Shaping a nanobody against a DUF951 domain-containing protein

One aspartate supplies the only acidic side chain in the site considered here. It lies in a loop of a DUF951 domain-containing protein from the Terrabacteria group, on a surface that also offers leucines, valines, cysteines and arginines. The binder is a nanobody (VHH) of 119 residues. All structures and outcomes below are computed, by comparing predicted interfaces, and none is measured.

The target, possibly one domain of the full protein: MADRPVLELWLGDVLQLRRSHPCGANTWQVVRLGADIGLVCRGCGRRVLIERRRLESRFVRFERRGDQALSAALVPVPRDSERSP

The starting nanobody: QVQLVESGGGLVQAGGSLRLSCAASGSISNILYMGWYRQAPGKQRELVATINSGGSTVYADSVKGRFTISRDNAKNTVYLQMNSLKPEDTAVYYCRHYILPSYGLEAYWGQGTQVTVSS

The predicted pose of the binder on its target:
Amino acid sequence: MADRPVLELWLGDVLQLRRSHPCGANTWQVVRLGADIGLVCRGCGRRVLIERRRLESRFVRFERRGDQALSAALVPVPRDSERSP
Amino acid sequence: QVQLVESGGGLVQAGGSLRLSCAASGSISNILYMGWYRQAPGKQRELVATINSGGSTVYADSVKGRFTISRDNAKNTVYLQMNSLKPEDTAVYYCRHYILPSYGLEAYWGQGTQVTVSS
């Protein structure tokens, strides 16, 4: 059986997640790529770090795609993993 | 609003060097990435180099070992030192900044500076 496709994320992606943020917005922007994904709420600016698997389980759709070239150049993840902004 | 101004382009013989600068002005906060892209005639724009807020750098394979990106945070300026230039480096070079203000990631382009490398 084929594995499930991995969700490919690009820096600057704007995406919708199933749960609304308390500010009423449900759209987020990708601002960090790594072992965990950095997101910013498009409604209030709150910044969170989320595991890829958790993000994938909540993912609805992309609203706008980000910068593929920059994102491809950033793989593999920098060694500063585990530090939050 | 953020404005990006590139400088330092020009005509140079193969094997020569140029240093590009890109100064950012305006309402600047939380710059996450600064980078250089280039576009040769008839080709798609490609990433050349990027530097993040922590100083980590990434280069396209075609320029590794020849180009060095750096930044001066006090001046909100990014530089591209281009050594051992080749005719295939001929392109318009654009700087781009990714800025994270309160409400999301914003990306800005400069207007570009021409680099021409003669054989």

Numbering runs sequentially along each chain and follows no antibody scheme. Every replacement is made in the nanobody, and each step is compared with the working design, the best so far. At the outset this is the starting sequence, which the prediction cannot place reliably on the target.

Step 1. What happens to predicted binding with Tyr33Phe + Leu105Arg is that it goes down. The pair removes a hydroxyl from CDR1 and puts a positive charge in CDR3. The placement is uncertain both before and after, so contacts cannot explain the loss. The starting sequence stays.

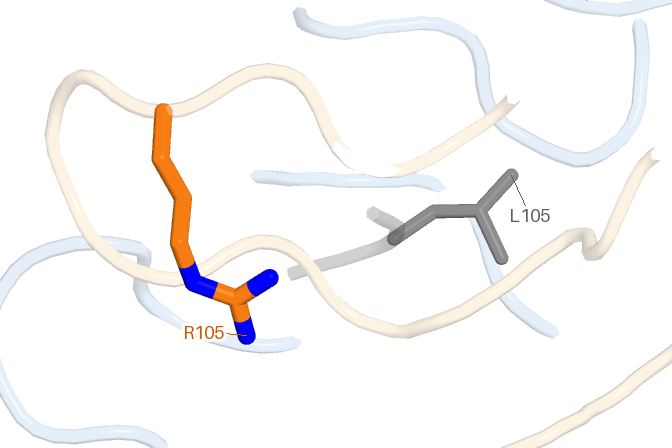
Leu105Arg, with the old binder laid onto the new pose and no target residue close enough to draw; close-ups show old side chains in gray, new ones in orange and target residues in blue. Dashes in these pictures mark polar contacts in a single prediction; the text goes by what most predictions agree on, which may be fewer bonds.

Step 2. The predicted affinity conferred by Val58Ile + Ser102Arg exceeds that of the working design. A definite pose now appears. Ile58, in CDR2, rests against the target's helical Ala73 and Leu74, while Arg102, in CDR3, only grazes target Val40, Cys44, Gly45 and Arg47. Isoleucine's extra carbon plausibly suits the nonpolar helix, but either replacement could be responsible. Both are carried forward.

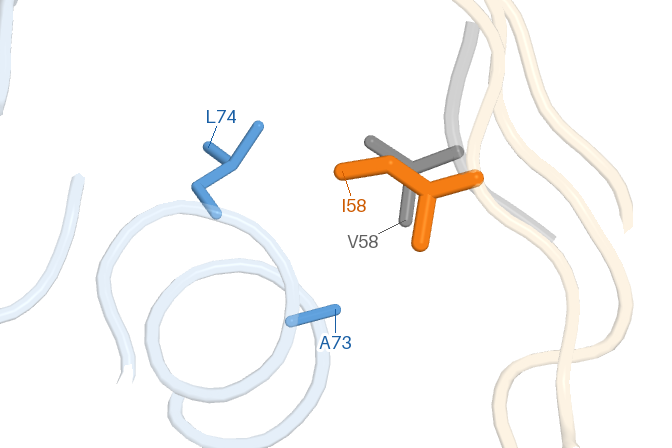
Val58Ile beside target Ala73 and Leu74.

Step 3. Upon Tyr103Phe, the complex is predicted to form about as readily. Tyr103, in CDR3, lies against target Gly43, Cys44 and Gly45. Phenylalanine keeps the first two contacts and gains a backbone hydrogen bond to target Arg42, while the binder's Pro101 loses its backbone bond to target Arg47. The exchange seems to balance, suggesting that the hydroxyl is dispensable. Tyr103 stays.

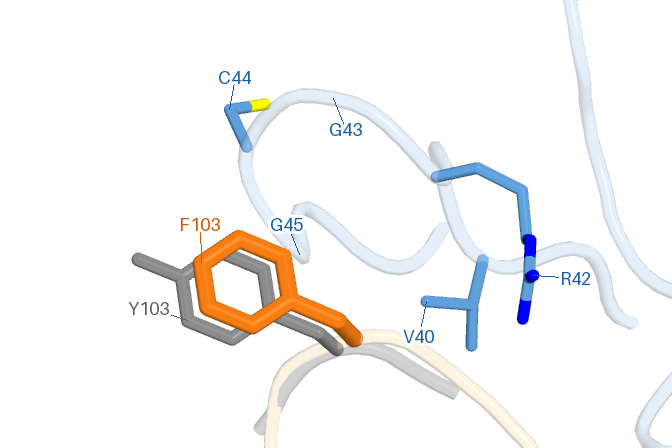
Tyr103Phe with target Val40, Arg42, Gly43, Cys44 and Gly45.

Step 4. With Tyr33Asn + Ile58Val, modelled binding comes out far weaker than for the working design. Tyr33 had nestled against target Leu11, Leu70 and Leu74, and Ile58 against Ala73 and Leu74. The variant has no dependable pose. Both side chains shrink, and one becomes much more polar, which probably leaves the leucines poorly covered. Their shares of the loss cannot be separated, and neither is kept.

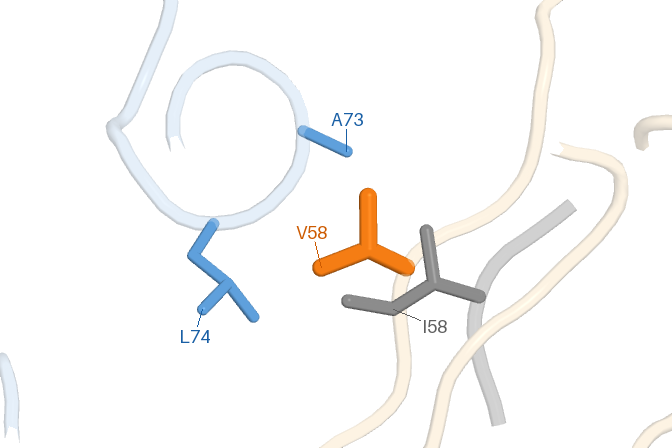
Ile58Val beside target Ala73 and Leu74.

Step 5. In comparison to the working design, the binder carrying Leu100Tyr + Pro101Ala + Leu105Asn shows a large loss of predicted affinity. Before, Leu100 touched target Val31 and Arg47, and Leu105 touched target Leu11. Backbone hydrogen bonds also tied binder residues 100 and 101 to Arg47, and 105 to Gln29. Now the placement is uncertain. Altered packing and the loss of proline's rigidity may together unsettle CDR3. The variant is dropped.

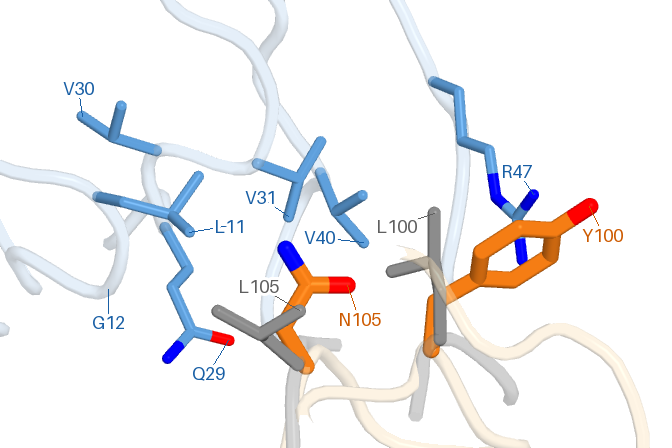
Leu100Tyr and Leu105Asn laid onto the earlier pose, near target residues including Leu11, Gln29, Val31 and Arg47.

Step 6. What happens to predicted binding with Tyr33Glu + Tyr98Phe is that it falls sharply. Tyr98, in CDR3, had leaned on target Leu70 and Asp67, the site's lone aspartate, and hydrogen-bonded to the latter. Phenylalanine lacks the hydroxyl for such a bond, and Glu33 would bring a charge to the target's leucines. Either could explain why the pose is no longer reliable. Both tyrosines stay.

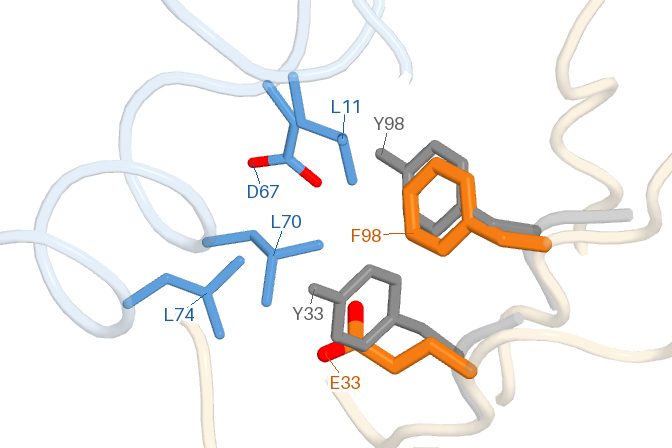
Tyr33Glu and Tyr98Phe laid onto the earlier pose, with target Leu11, Asp67, Leu70 and Leu74.

Step 7. The predicted affinity conferred by Tyr33Asp + Tyr98Lys + Leu105Asn trails far behind that of the working design. Lysine could in principle pair with target Asp67, but no trustworthy pose emerges. All three original side chains touched target leucines, and all three replacements are charged or polar, so lost hydrophobic contact is a reasonable inference. None is retained.

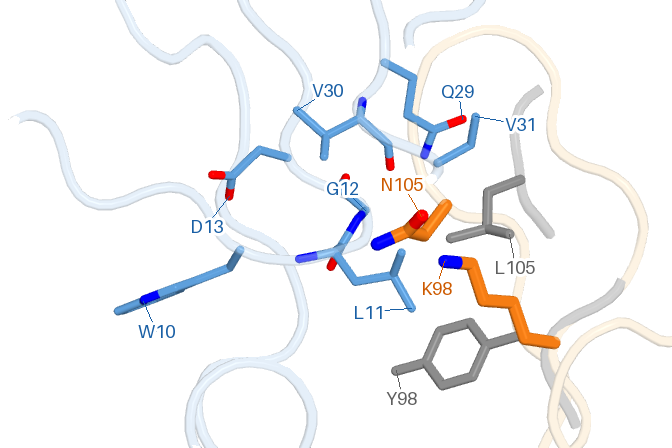
Leu105Asn and Tyr98Lys laid onto the earlier pose, near target residues including Trp10, Leu11, Asp13 and Gln29.

Step 8. Upon Tyr98His, the complex is predicted to form more readily. Histidine preserves the hydrogen bond to target Asp67 and the packing against Asp67 and Leu70, although the binder's Leu100 gives up its backbone bond to target Arg47. These contacts do not account for the gain; perhaps a smaller ring that can still donate a hydrogen bond fits more comfortably. His98 joins the working design.

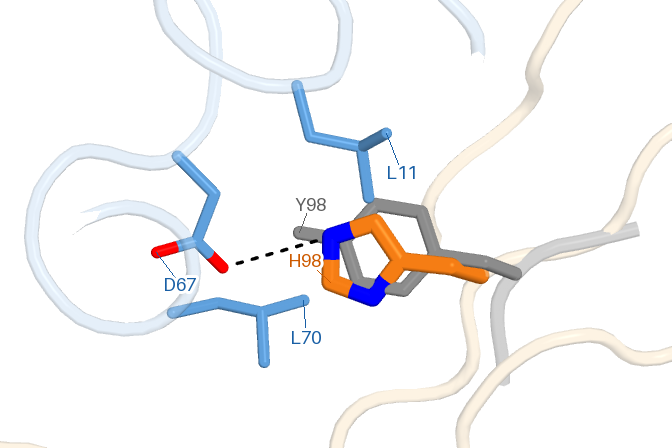
Tyr98His with target Leu11, Asp67 and Leu70.

Step 9. With Arg96Lys, modelled binding comes out weaker than for the working design. Both side chains form a salt bridge from the base of CDR3 to target Asp67, so positive charge is apparently only part of the requirement. Arginine's flat guanidinium group can engage both oxygens of a carboxylate, which may make the better bridge. Arg96 stays.

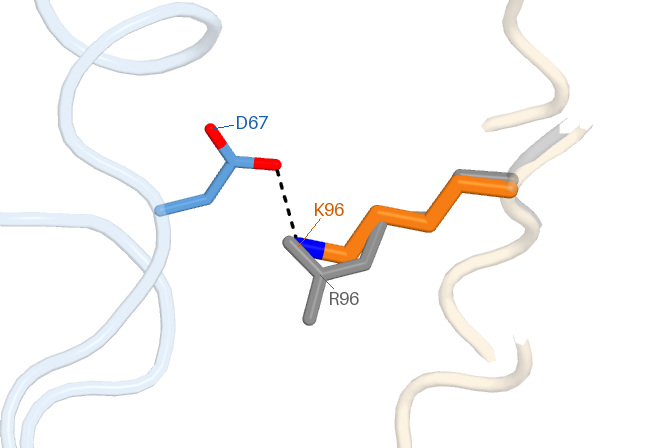
Arg96Lys beside target Asp67.

Step 10. In comparison to the working design, the binder carrying Asn52Asp + Pro101Arg shows a large gain in predicted affinity. Position 52, in CDR2, makes no lasting contact with the target in either form. Position 101 goes from a backbone hydrogen bond with target Arg47 to merely brushing it. The contacts leave the gain unexplained, though a change in loop shape is conceivable. Both replacements are carried forward.

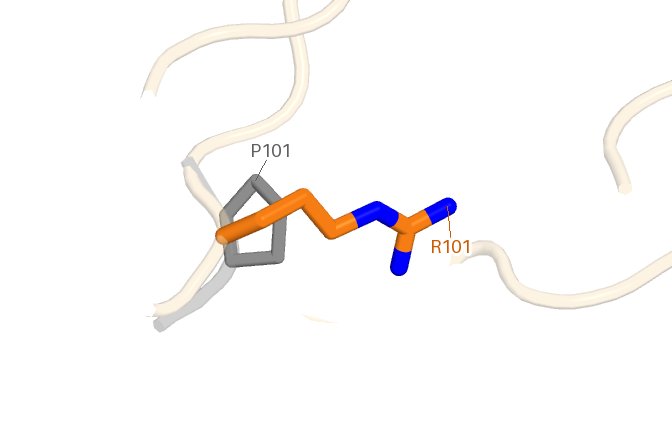
Pro101Arg, with no target residue close enough to draw.

Step 11. What happens to predicted binding with Tyr33Phe is that it stays about level. Phenylalanine meets target Leu11, Leu70 and Leu74 just as tyrosine does. This patch is nonpolar, so the ring probably does the work and the hydroxyl adds little. The working design keeps Tyr33.

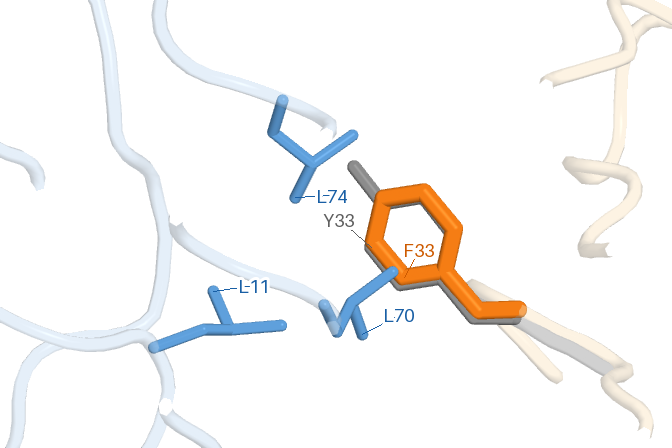
Tyr33Phe among target Leu11, Leu70 and Leu74.

Step 12. The predicted affinity conferred by Tyr33Ala falls far short of that of the working design. Where tyrosine reached the target's leucine cluster, alanine scarcely reaches Leu70. The binder's His98 also loses a contact it had acquired with target Leu11. This single replacement points to a need for nonpolar bulk at position 33, consistent with the asparagine, glutamate and aspartate variants. Tyr33 stays.

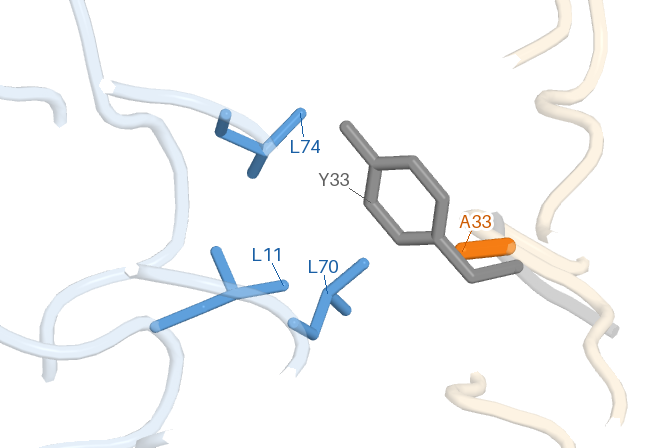
Tyr33Ala among target Leu11, Leu70 and Leu74.

Step 13. Upon Ile28Thr + Met34Arg + Glu106Asp, the complex is predicted to form more readily. Positions 28 and 34 lie in CDR1 and 106 in CDR3, and none holds a persistent contact with the target before or after. Elsewhere, the binder's framework Leu47 newly settles against target Leu70. The benefit may therefore be indirect, and it cannot be assigned to one replacement. All three are carried forward.

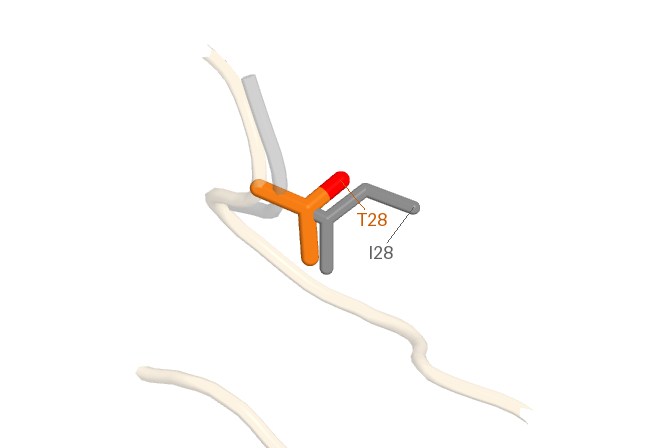
Ile28Thr, with no target residue near enough to draw.

Step 14. With Tyr33Ala + Leu100Pro + Arg102Tyr, modelled binding comes out far weaker than for the working design. The pose becomes uncertain. Tyr33 had covered the target's leucines, Leu100 had lain against Val31 and Arg47, and Arg102 had skimmed Val40, Cys44 and Gly45. Since Tyr33Ala alone was costly in step 12, we learn little about the other two replacements. The variant is set aside.

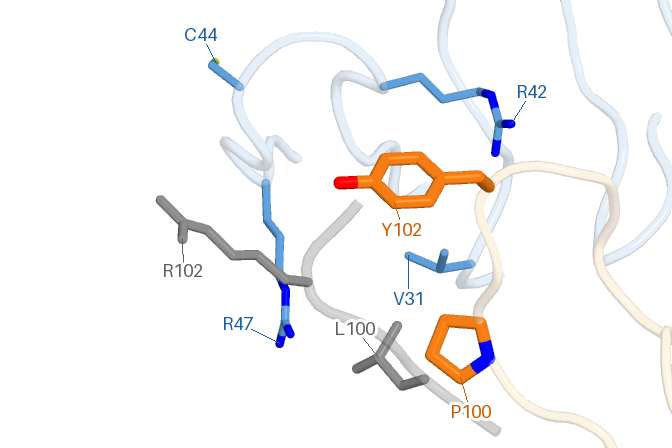
Arg102Tyr and Leu100Pro laid onto the earlier pose, with target Val31, Arg42, Cys44 and Arg47.

Step 15. In comparison to the working design, the binder carrying Arg96Phe + His98Phe + Leu105Tyr shows a large loss of predicted affinity. It can no longer be placed with confidence. Phenylalanines can supply neither Arg96's salt bridge nor His98's hydrogen bond to target Asp67, a likely cause. Tyrosine may also fit poorly where Leu105 met target Leu11 and Gln29. None of the three is kept.

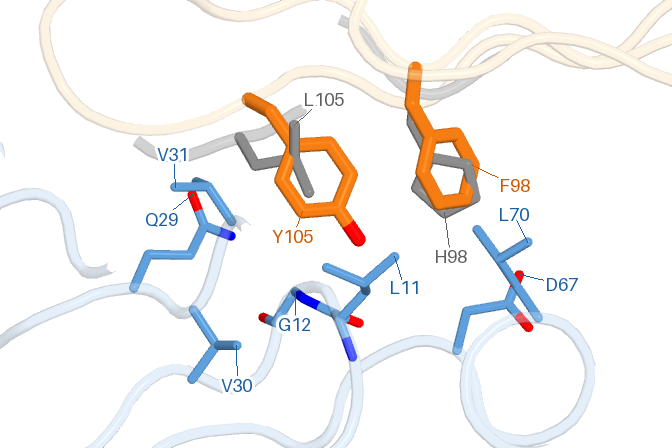
Leu105Tyr and His98Phe, with target residues including Leu11, Gln29, Asp67 and Leu70.

Step 16. What happens to predicted binding with Arg101Pro + Arg102Ser is that it drops steeply. Both positions return to their starting residues. Position 101 loses its faint contact with target Arg47, while Ser102 still grazes Val40 and Gly45 but no longer Cys44. Such small changes hardly explain the loss; one or both arginines may act through loop shape or overall charge. Both stay.

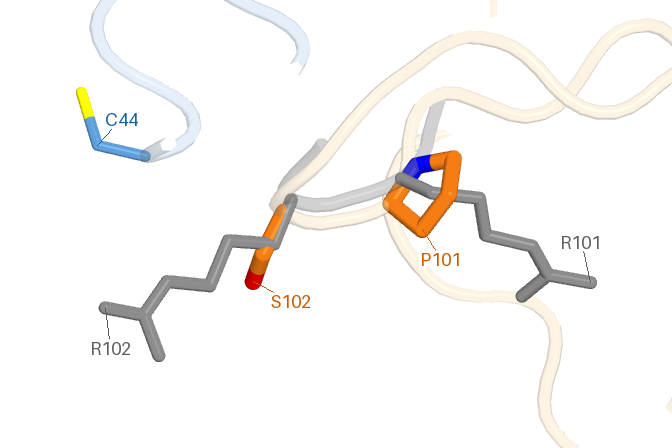
Arg102Ser and Arg101Pro, with target Cys44.

The best design overall is the one from step 13, carrying Ile28Thr + Met34Arg + Asn52Asp + Val58Ile + Tyr98His + Pro101Arg + Ser102Arg + Glu106Asp. It is predicted to bind far better than the starting nanobody, and its interface is modelled with confidence.

Its sequence: QVQLVESGGGLVQAGGSLRLSCAASGSTSNILYRGWYRQAPGKQRELVATIDSGGSTIYADSVKGRFTISRDNAKNTVYLQMNSLKPEDTAVYYCRHHILRRYGLDAYWGQGTQVTVSS

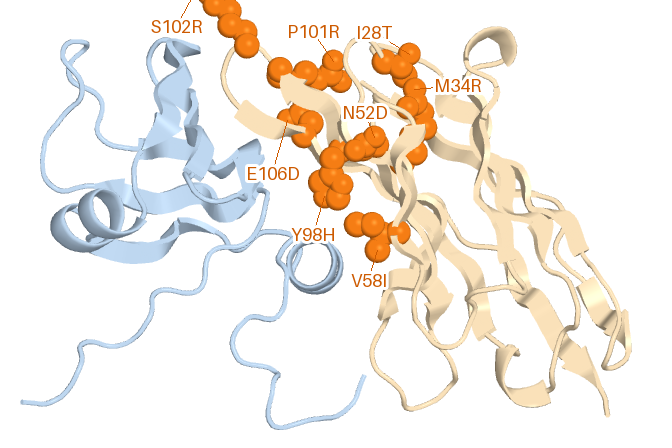
The whole final complex, with the target in pale blue, the binder in pale orange and side chains that differ from the start as orange spheres.

What does this target want from a binder? At its Asp67, the predictions favor a set of polar partners: arginine rather than lysine at binder position 96, histidine rather than tyrosine at 98, and a further hydrogen bond from framework Tyr37, which was never varied. Over its Leu11, Leu70 and Leu74, they favor an aromatic ring at binder position 33, where tyrosine and phenylalanine serve about equally. The binder's Leu47, Thr50 and Ile58 extend that packing along the target helix at Ala69, Leu70 and Ala73.

Further along CDR3, the favored design sets Leu100 against target Val31 and Arg47, and Leu105 against Leu11 with a backbone bond to Gln29, although neither leucine was tested alone. Either tyrosine or phenylalanine at binder position 103 suits the target's Gly43 and Cys44. The predictions also favor keeping the arginines at 101 and 102, despite their light contacts. They argue against small or charged residues at position 33, against stripping Asp67 of its partners, and against treating a binder residue as expendable simply because it hardly touches the target.